Designing a helical minibinder against a bacterial Aha1-like protein

Target sequence: MEKLNFEVNINAPAQNVWATMLDEATYREWTSAFNEKGSYYEGEWNPGNEIRFLGPDNEGAVGGMIATVEESRPYEFISLRYLGQIVRGVDDRTSDEAKKFIGAHENYSFTEAQGVTTVKVELDSEDEWAAMLNESWPVALTKLKDLAEARP

Starting binder sequence: DENDLAMLKYAYDMYEEILRRLERQLEEALSRGDPNSEYVRRLRSRIERIKRVMERIRRRIERLEQ

A model of the two together, with the target as the first chain:
């Protein structure tokens, strides 16, 4: 398990960046970096809730990840802990591939100073997925930046 | 198992998309500028890492399909 770190500076208040990150329409846009066919979520961002991060696989079936919200401090911090994956619409918390990231964390921090919000993403990854995340997260964060800065 | 195979195939396809994007970026960089720039060297390194990961995934898929 390897820790990966990504960050972006966004010329917008933390409240606007938070809203852009989590609003359904803009969430689909910035996370399209991870799946061009569609990327969305179902669930609520309150501590203790489960969130399903979803998108089509190459055959059009629903795939994704399941996480619980361990911590949510509005406009400041989110911590997710992974619980499993979704394969062809079915929860999988027991396969060898799922077990590689069960208990892994994905953390977002938002720090605002002088009209600029720094978003930092810290996540745990296995070697096989680290290269994909390193290539996709910078693209995703650039999209988030552009969307948040375009917001009045 | 069957879920493992599905996840590996999904991962492989995602890596193929990334590889195509990086190779287009490399082609563009070579047409514009210094083929020995730090940017080009880093881009080649990223492409090679993606290819190595894809090969490891492909071998695991083959083992599971046996």
């Amino acid at each position: 398990m390897e820790k990966l770190n990504f960050e972006v500076n966004i010329n917008a208040p933390a409240q606007n960046v938070w809203a852009t990150m989590l609003d359904e329409a803009t969430y689909r846009e910035w996370t399209s970096a991870f799946n061009e066919k569609g990327s969305y979520y179902e669930g609520e961002w309150n501590p203790g809730n489960e969130i399903r991060f979803l998108g089509p696989d190459n055959e059009g079936a629903v795939g994704g990840m399941i996480a619980t919200v361990e911590e949510s401090r509005p406009y400041e911090f989110i911590s997710l802990r992974y619980l499993g994956q979704i394969v062809r619409g079915v929860d999988d918390r027991t396969s060898d591939e799922a077990k590689k990231f069960i208990g892994a964390h994905e953390n977002y921090s938002f720090t605002e100073a002088q009209g600029v919000t720094t978003v930092k993403v810290e996540l745990d990854s296995e070697d096989e997925w680290a290269a994909m995340l390193n290539e996709s997260w910078p693209v995703a964060l650039t999209k988030l930046k552009d969307l948040a800065e375009a917001r009045p | 198992d069957e879920n493992d195979l599905a996840m590996l195939k999904y991962a492989y396809d995602m890596y193929e998309e990334i590889l195509r994007r990086l190779e287009r970026q490399l082609e563009e960089a070579l047409s514009r500028g210094d083929p020995n720039s730090e940017y080009v060297r880093r881009l080649r390194s990223r492409i090679e890492r993606i290819k190595r990961v894809m090969e490891r995934i492909r071998r695991r898929i083959e083992r599971l399909e046996q």

The target is a bacterial protein containing an activator of Hsp90 ATPase homologue 1/2-like C-terminal domain, and the binder is a 66-residue minibinder. All structures and binding effects described here come from computation, not experiment.

The site has a hydrophobic middle, including target W129 and M132, and an acidic rim that includes D96, E97, E128 and E135. Binder helix 1 runs across it, from target V87 and D92 at one end to E135 at the other. Helix 2 lies alongside, reaching target E97, E128, A131 and E135. Each variant is compared with the parent, meaning the best design so far. Substitutions are always in the binder.

Variant 1. D13E with Y15L leaves predicted affinity about the same. Both positions are in helix 1. The longer E13 keeps its contact with target N58 and adds a hydrogen bond to it. L15 still lies against target M132, but lacks the tyrosine's contact with A131 and its hydrogen bonds to the backbone of E128 and M132. The changes may offset each other, or both may matter little. The parent is kept.

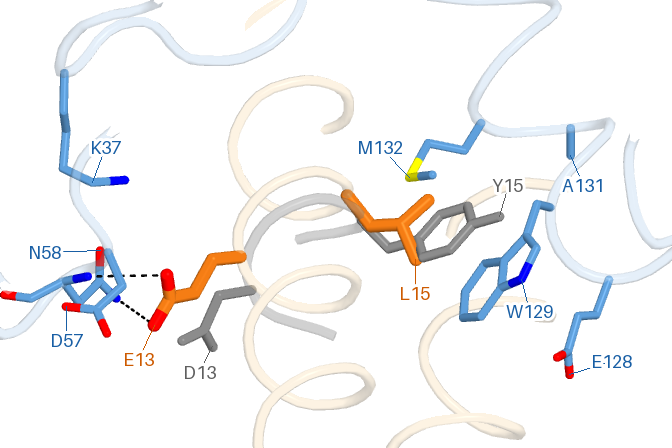
D13E and Y15L near target N58, E128, A131 and M132, with old side chains in gray, new ones in orange and target residues in blue. Here and below, any dashes link polar atoms that lie close in one sampled model; a bond that most other predictions lack is treated as absent in the text.

Variant 2. M7F with Y10F gives a predicted gain. In helix 1, F7 keeps the methionine's contacts with target Q85, E97 and W129 and also reaches F101, a suitable neighbour for an aromatic ring. F10 rests on target D57 as the tyrosine did, and the discarded hydroxyl had no hydrogen bond to the target. Binder N3 loses its hydrogen bond to target D92. Better nonpolar packing is a plausible explanation, though neither substitution can be credited alone. This variant becomes the parent.

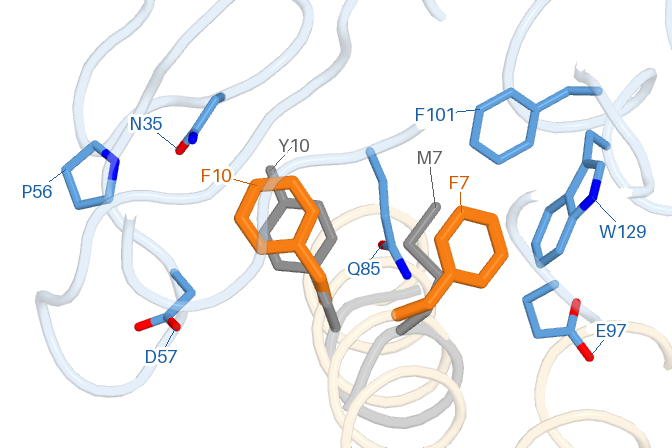
M7F and Y10F with target D57, Q85, E97, F101 and W129.

Variant 3. R60K, in helix 2, makes no appreciable difference to predicted affinity. The arginine forms a salt bridge with target E97, whereas the lysine forms one with E128, and both sit near the like charge of target K100. Either cation seems able to find a partner on this acidic rim. The parent retains R60.

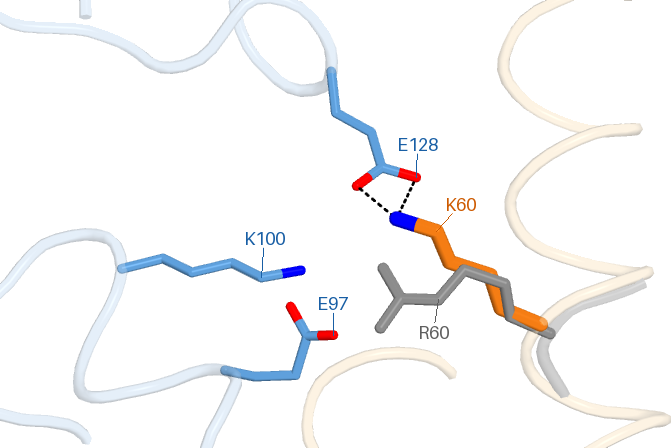
R60K among target E97, K100 and E128.

Variant 4. D4E with R60W produces a large predicted loss. D4, at the start of helix 1, hydrogen bonds to target S95 and to the backbone of D96 and E97. The short carboxylate appears to cap the start of that target helix, where backbone NH groups are exposed. E4 loses these bonds and is left near the negative charge of target E97. W60 gives up the salt bridge to E97 and only grazes K100. Either substitution could account for much of the loss, and both are dropped.

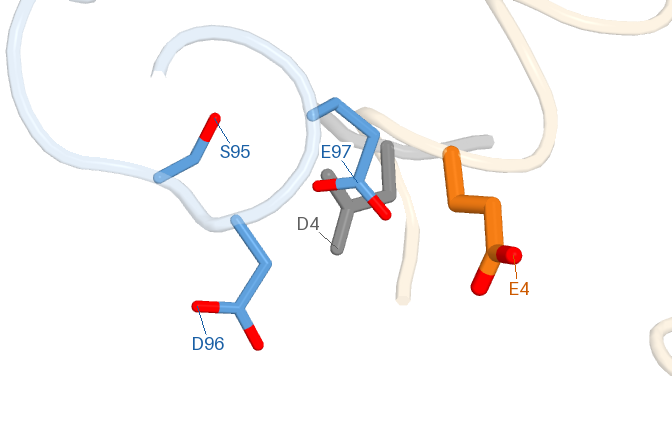
D4E beside target S95, D96 and E97.

Variant 5. Combining F7A and Y15F is expected to reduce affinity. A7 touches only target E97, having lost Q85, F101 and W129. F15 stays on target A131 and M132, but loses contact with W129 and has no hydroxyl to bond to the backbone. An underfilled pocket and the missing hydrogen bonds are both plausible causes. The parent stands.

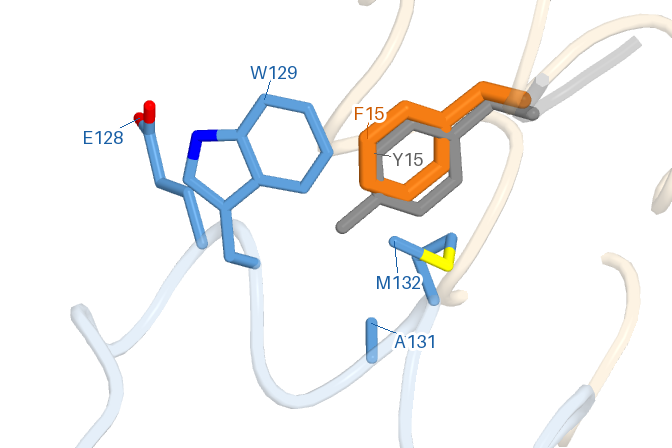
Y15F with target E128, W129, A131 and M132.

Variant 6. For F7Y with R60K, the result is a predicted loss. Y7 keeps the phenylalanine's contacts and adds a hydrogen bond to target W129, while K60 again pairs with target E128. Since R60K alone is neutral, suspicion falls on the tyrosine. The contacts do not explain the loss, although burying a hydroxyl may cost more than the new bond returns. Neither substitution is kept.

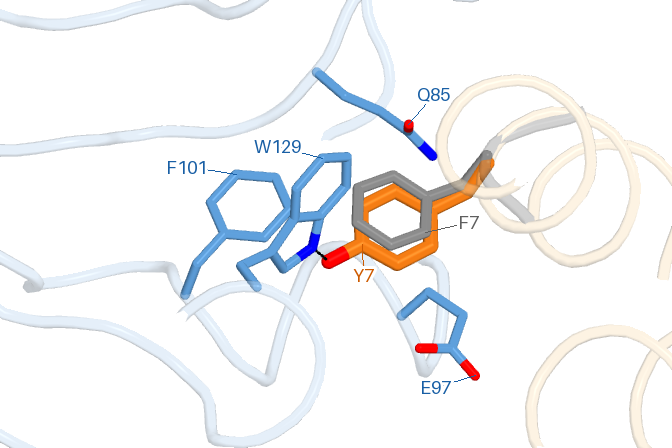
F7Y with target Q85, E97, F101 and W129.

Variant 7. I50V leaves predicted affinity essentially unchanged. This helix 2 isoleucine lies against target A131, and the shorter valine loses that contact and only brushes E135. The contact with A131 therefore seems to contribute little. I50 stays in the parent.

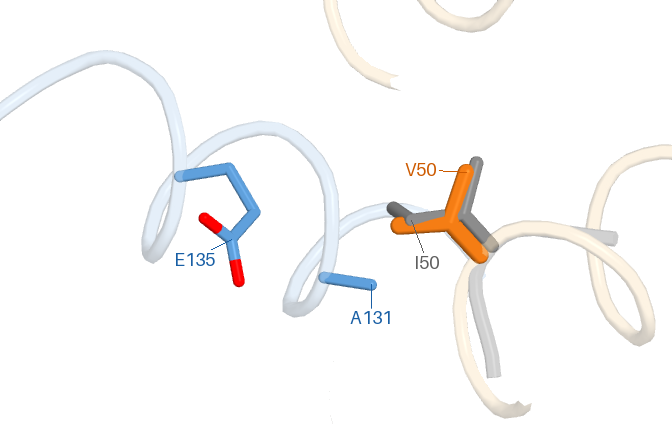
I50V near target A131 and E135.

Variant 8. D4S is expected to reduce affinity. Serine makes only glancing contact with target D96 and E97, and the hydrogen bonds to their backbone and to S95 disappear. This single substitution shows that D4 matters in the model: its bonds apparently outweigh the cost of placing a negative charge beside acidic residues. The parent is unchanged.

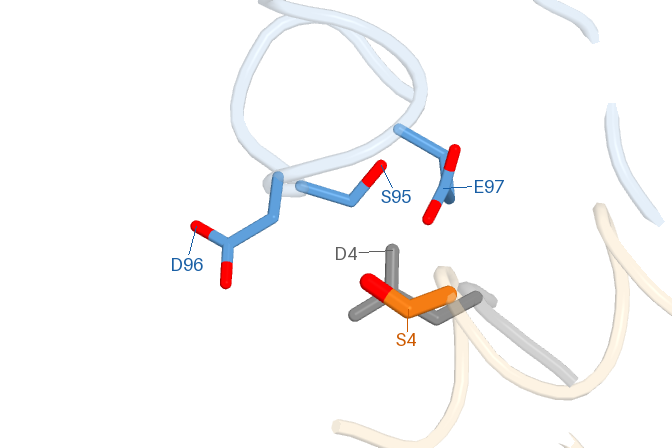
D4S beside target S95, D96 and E97.

Variant 9. Y15F with L22N brings a large predicted loss. The binder cannot be placed on the target with confidence, so there are no new contacts to interpret. In the parent, Y15 bonds to the backbone of target E128 and M132, and L22, farther along helix 1, rests on target E135. Asparagine is polar and a poor helix former, so it might disturb the binder itself, but its effect cannot be separated from that of Y15F. Both are discarded.

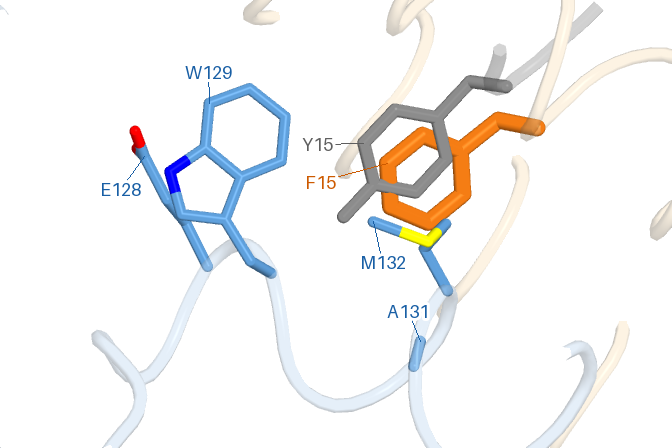
Y15F with target E128, W129, A131 and M132.

Variant 10. N3Q with E17L, both in helix 1, gives a predicted loss. Q3 contacts target V87 and D92 just as the asparagine does. L17 still touches target E36 and removes a nearby like charge, but sacrifices the hydrogen bond to the E36 backbone and the salt bridge to K37. Binder D4 also loses its hold on target D96. The lost polar contacts may explain the result, though the substitutions are not tested separately. The parent is retained.

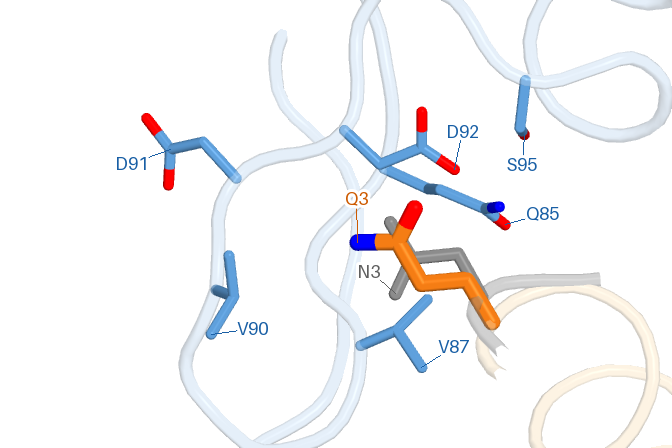
N3Q near target Q85, V87 and D92.

Variant 11. With D1S and F7M, predicted affinity is about level with the parent's. Position 1, at the binder's N-terminus, only skims target S95 with either residue. M7 now reaches the same target residues as phenylalanine, including F101. The pocket thus seems to accept either large nonpolar side chain, which cautions against crediting the predicted gain in variant 2 to F7 alone. The parent keeps D1 and F7.

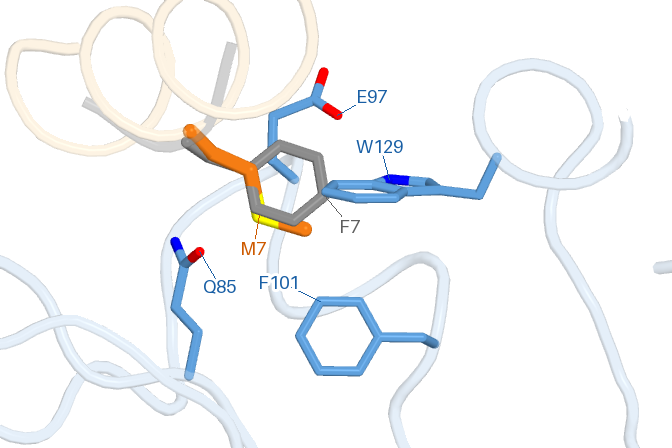
F7M with target Q85, E97, F101 and W129.

Variant 12. R20Y with I50G is expected to reduce affinity. R20, in helix 1, has only a light contact with target E36, and I50 lies on A131. Neither replacement keeps a stable contact with the target. Binder E17 also loses its interactions with target E36 and K37. Glycine may destabilize helix 2 in a way that valine does not, and tyrosine removes a positive charge near an acidic loop, so either could contribute. Neither is carried forward.

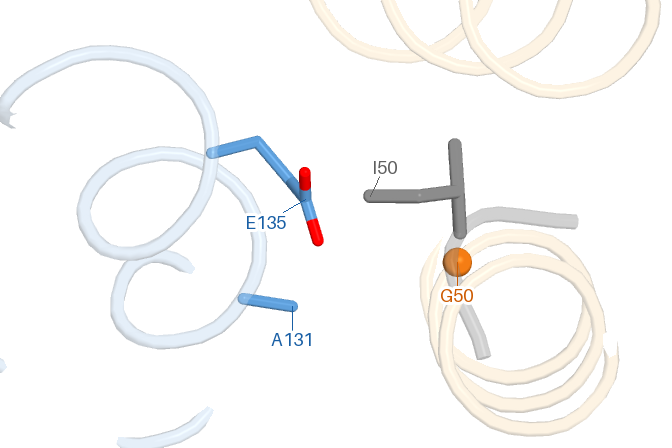
I50G near target A131 and E135.

Variant 13. F7Q on its own yields a predicted loss. Glutamine hydrogen bonds to target Q85 and still touches E97 and W129, but no longer reaches F101. As with tyrosine, an added hydrogen bond does not bring a better result. The likeliest reading is that this pocket prefers a large side chain without polar groups. F7 remains.

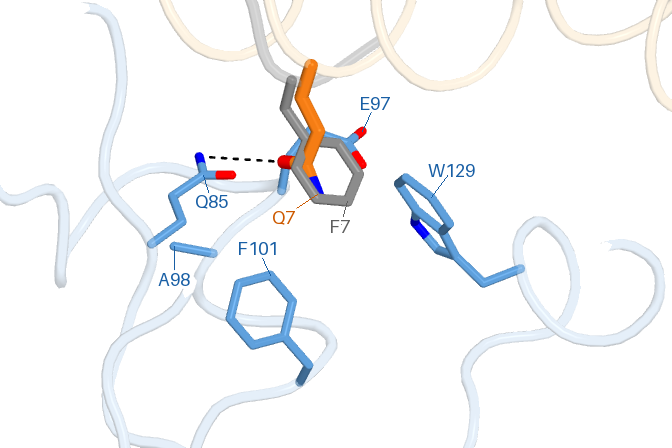
F7Q with target Q85, E97, F101 and W129.

Variant 14. I57V is expected to enhance affinity. Both isoleucine and valine at this helix 2 position lie against target W129. With valine, binder L8 also contacts target W129, and binder I50 contacts target E135. Removing a methyl group may let the two helices settle more snugly around the tryptophan, though the contacts at position 57 itself do not explain the change. This variant is the new parent.

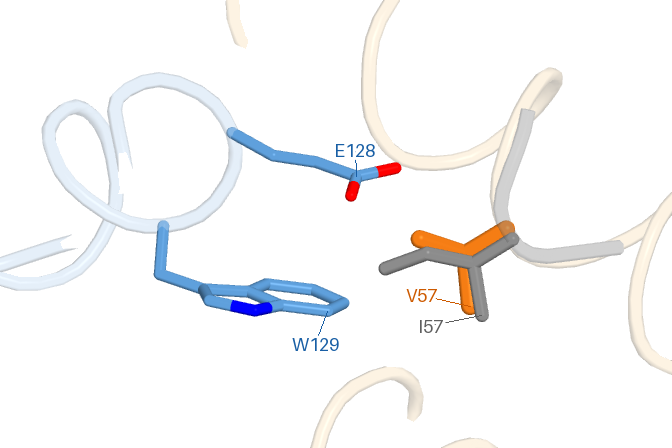
I57V beside target E128 and W129.

Variant 15. M14L with E17Q results in a predicted gain. L14 keeps the contact with target M132 and adds one with N35. Q17 retains the hydrogen bond to the backbone of target E36, gains one to N35 and no longer places a negative charge beside E36. Its salt bridge to target K37 is lost, but binder D13 takes up that role and gives up its hydrogen bond to target N58. Unlike leucine at position 17, a neutral amide can shed the charge while still bonding to the loop. That may help, although L14 could also be responsible. Both substitutions pass into the parent.

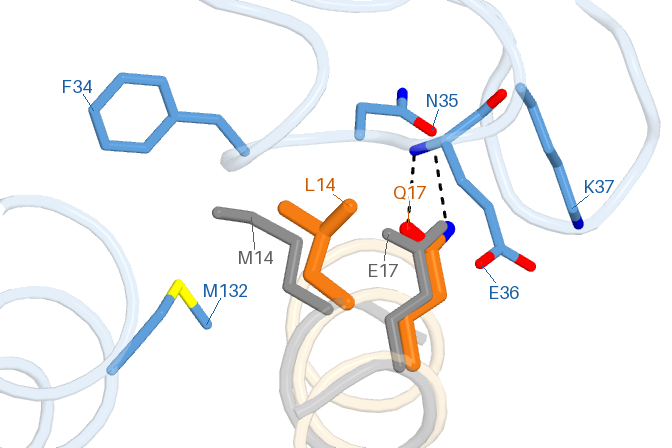
M14L and E17Q with target N35, E36, K37 and M132.

Variant 16. D4A with D13K leads to a predicted loss. A4 touches target E97 but cannot bond to the backbone of D96 and E97. K13 stays on target N58 and loses the salt bridge to K37. Binder N3 also loses contact with target Q85 and V87, and binder F7 with Q85. The result agrees with the other replacements of D4, though the charge reversal at position 13 may add to it. The parent is kept.

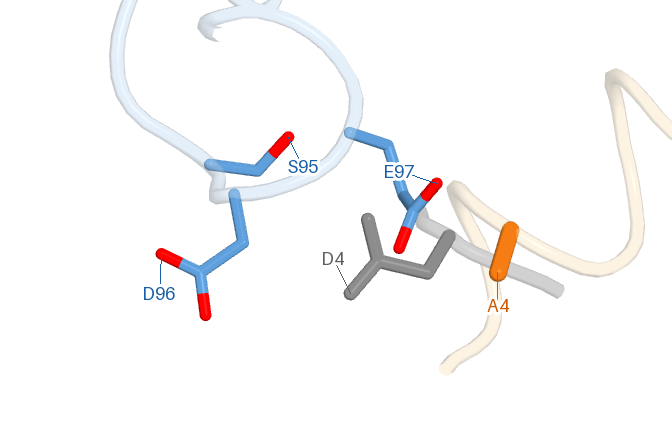
D4A beside target S95, D96 and E97.

Variant 17. N3Y with I18V has little effect on predicted affinity. Y3 preserves the contacts with target V87 and D92, along with a backbone hydrogen bond to Q85 that does not need a particular side chain. V18, in helix 1, keeps target E135 but loses M132, while binder R21 gains a hydrogen bond to target S136 and a contact with V139. These small changes may balance out. The parent is not replaced.

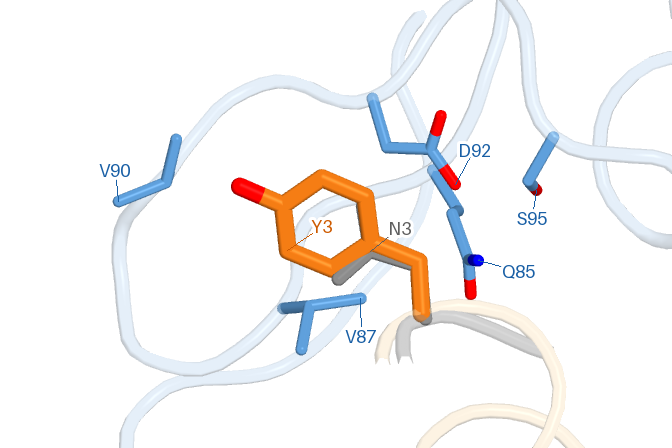
N3Y near target Q85, V87 and D92.

The best design is variant 15, which carries M7F, Y10F, M14L, E17Q and I57V. It shows a large predicted gain over the starting binder, and its interface is modelled with confidence.

Final binder sequence: DENDLAFLKFAYDLYEQILRRLERQLEEALSRGDPNSEYVRRLRSRIERIKRVMERVRRRIERLEQ

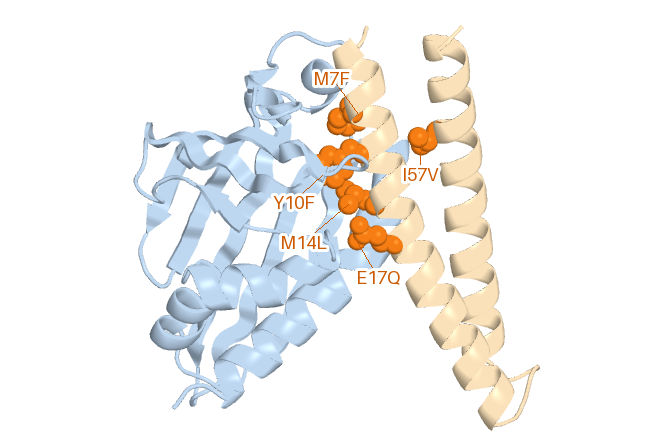
The whole final complex, with the target in pale blue, the binder in pale orange and side chains that differ from the start as orange spheres.

The predictions favor a binder that covers the target's hydrophobic middle with well-fitted nonpolar side chains. Binder position 7 suits phenylalanine or methionine against target F101 and W129, while glutamine fares worse, as do the variants carrying tyrosine or alanine. Valine is preferred to isoleucine at position 57, beside target W129. F10 on target P56, D57 and G63, and L14 on target M132, belong to favored pairs of substitutions, although their separate contributions are unknown.

Around the rim, the predictions favor short or well-placed polar groups. Aspartate at binder position 4 bonds to the backbone of target D96 and E97, and every variant that replaces it shows a predicted loss. Position 17 appears to suit a side chain that can hydrogen bond to the loop at target N35 and E36, with glutamine in the best design. Arginine or lysine serves at position 60, near target E97 and E128. Tyrosine is the safer choice at position 15, since both phenylalanine variants fare worse, although leucine is tolerated alongside D13E. Positions 1, 3 and 18 show some latitude, and position 50 accepts valine. The changes to avoid are removing D4 and making position 7 small or polar, while tryptophan at 60, asparagine at 22 and glycine at 50 remain suspect because each appears only in a pair with a predicted loss.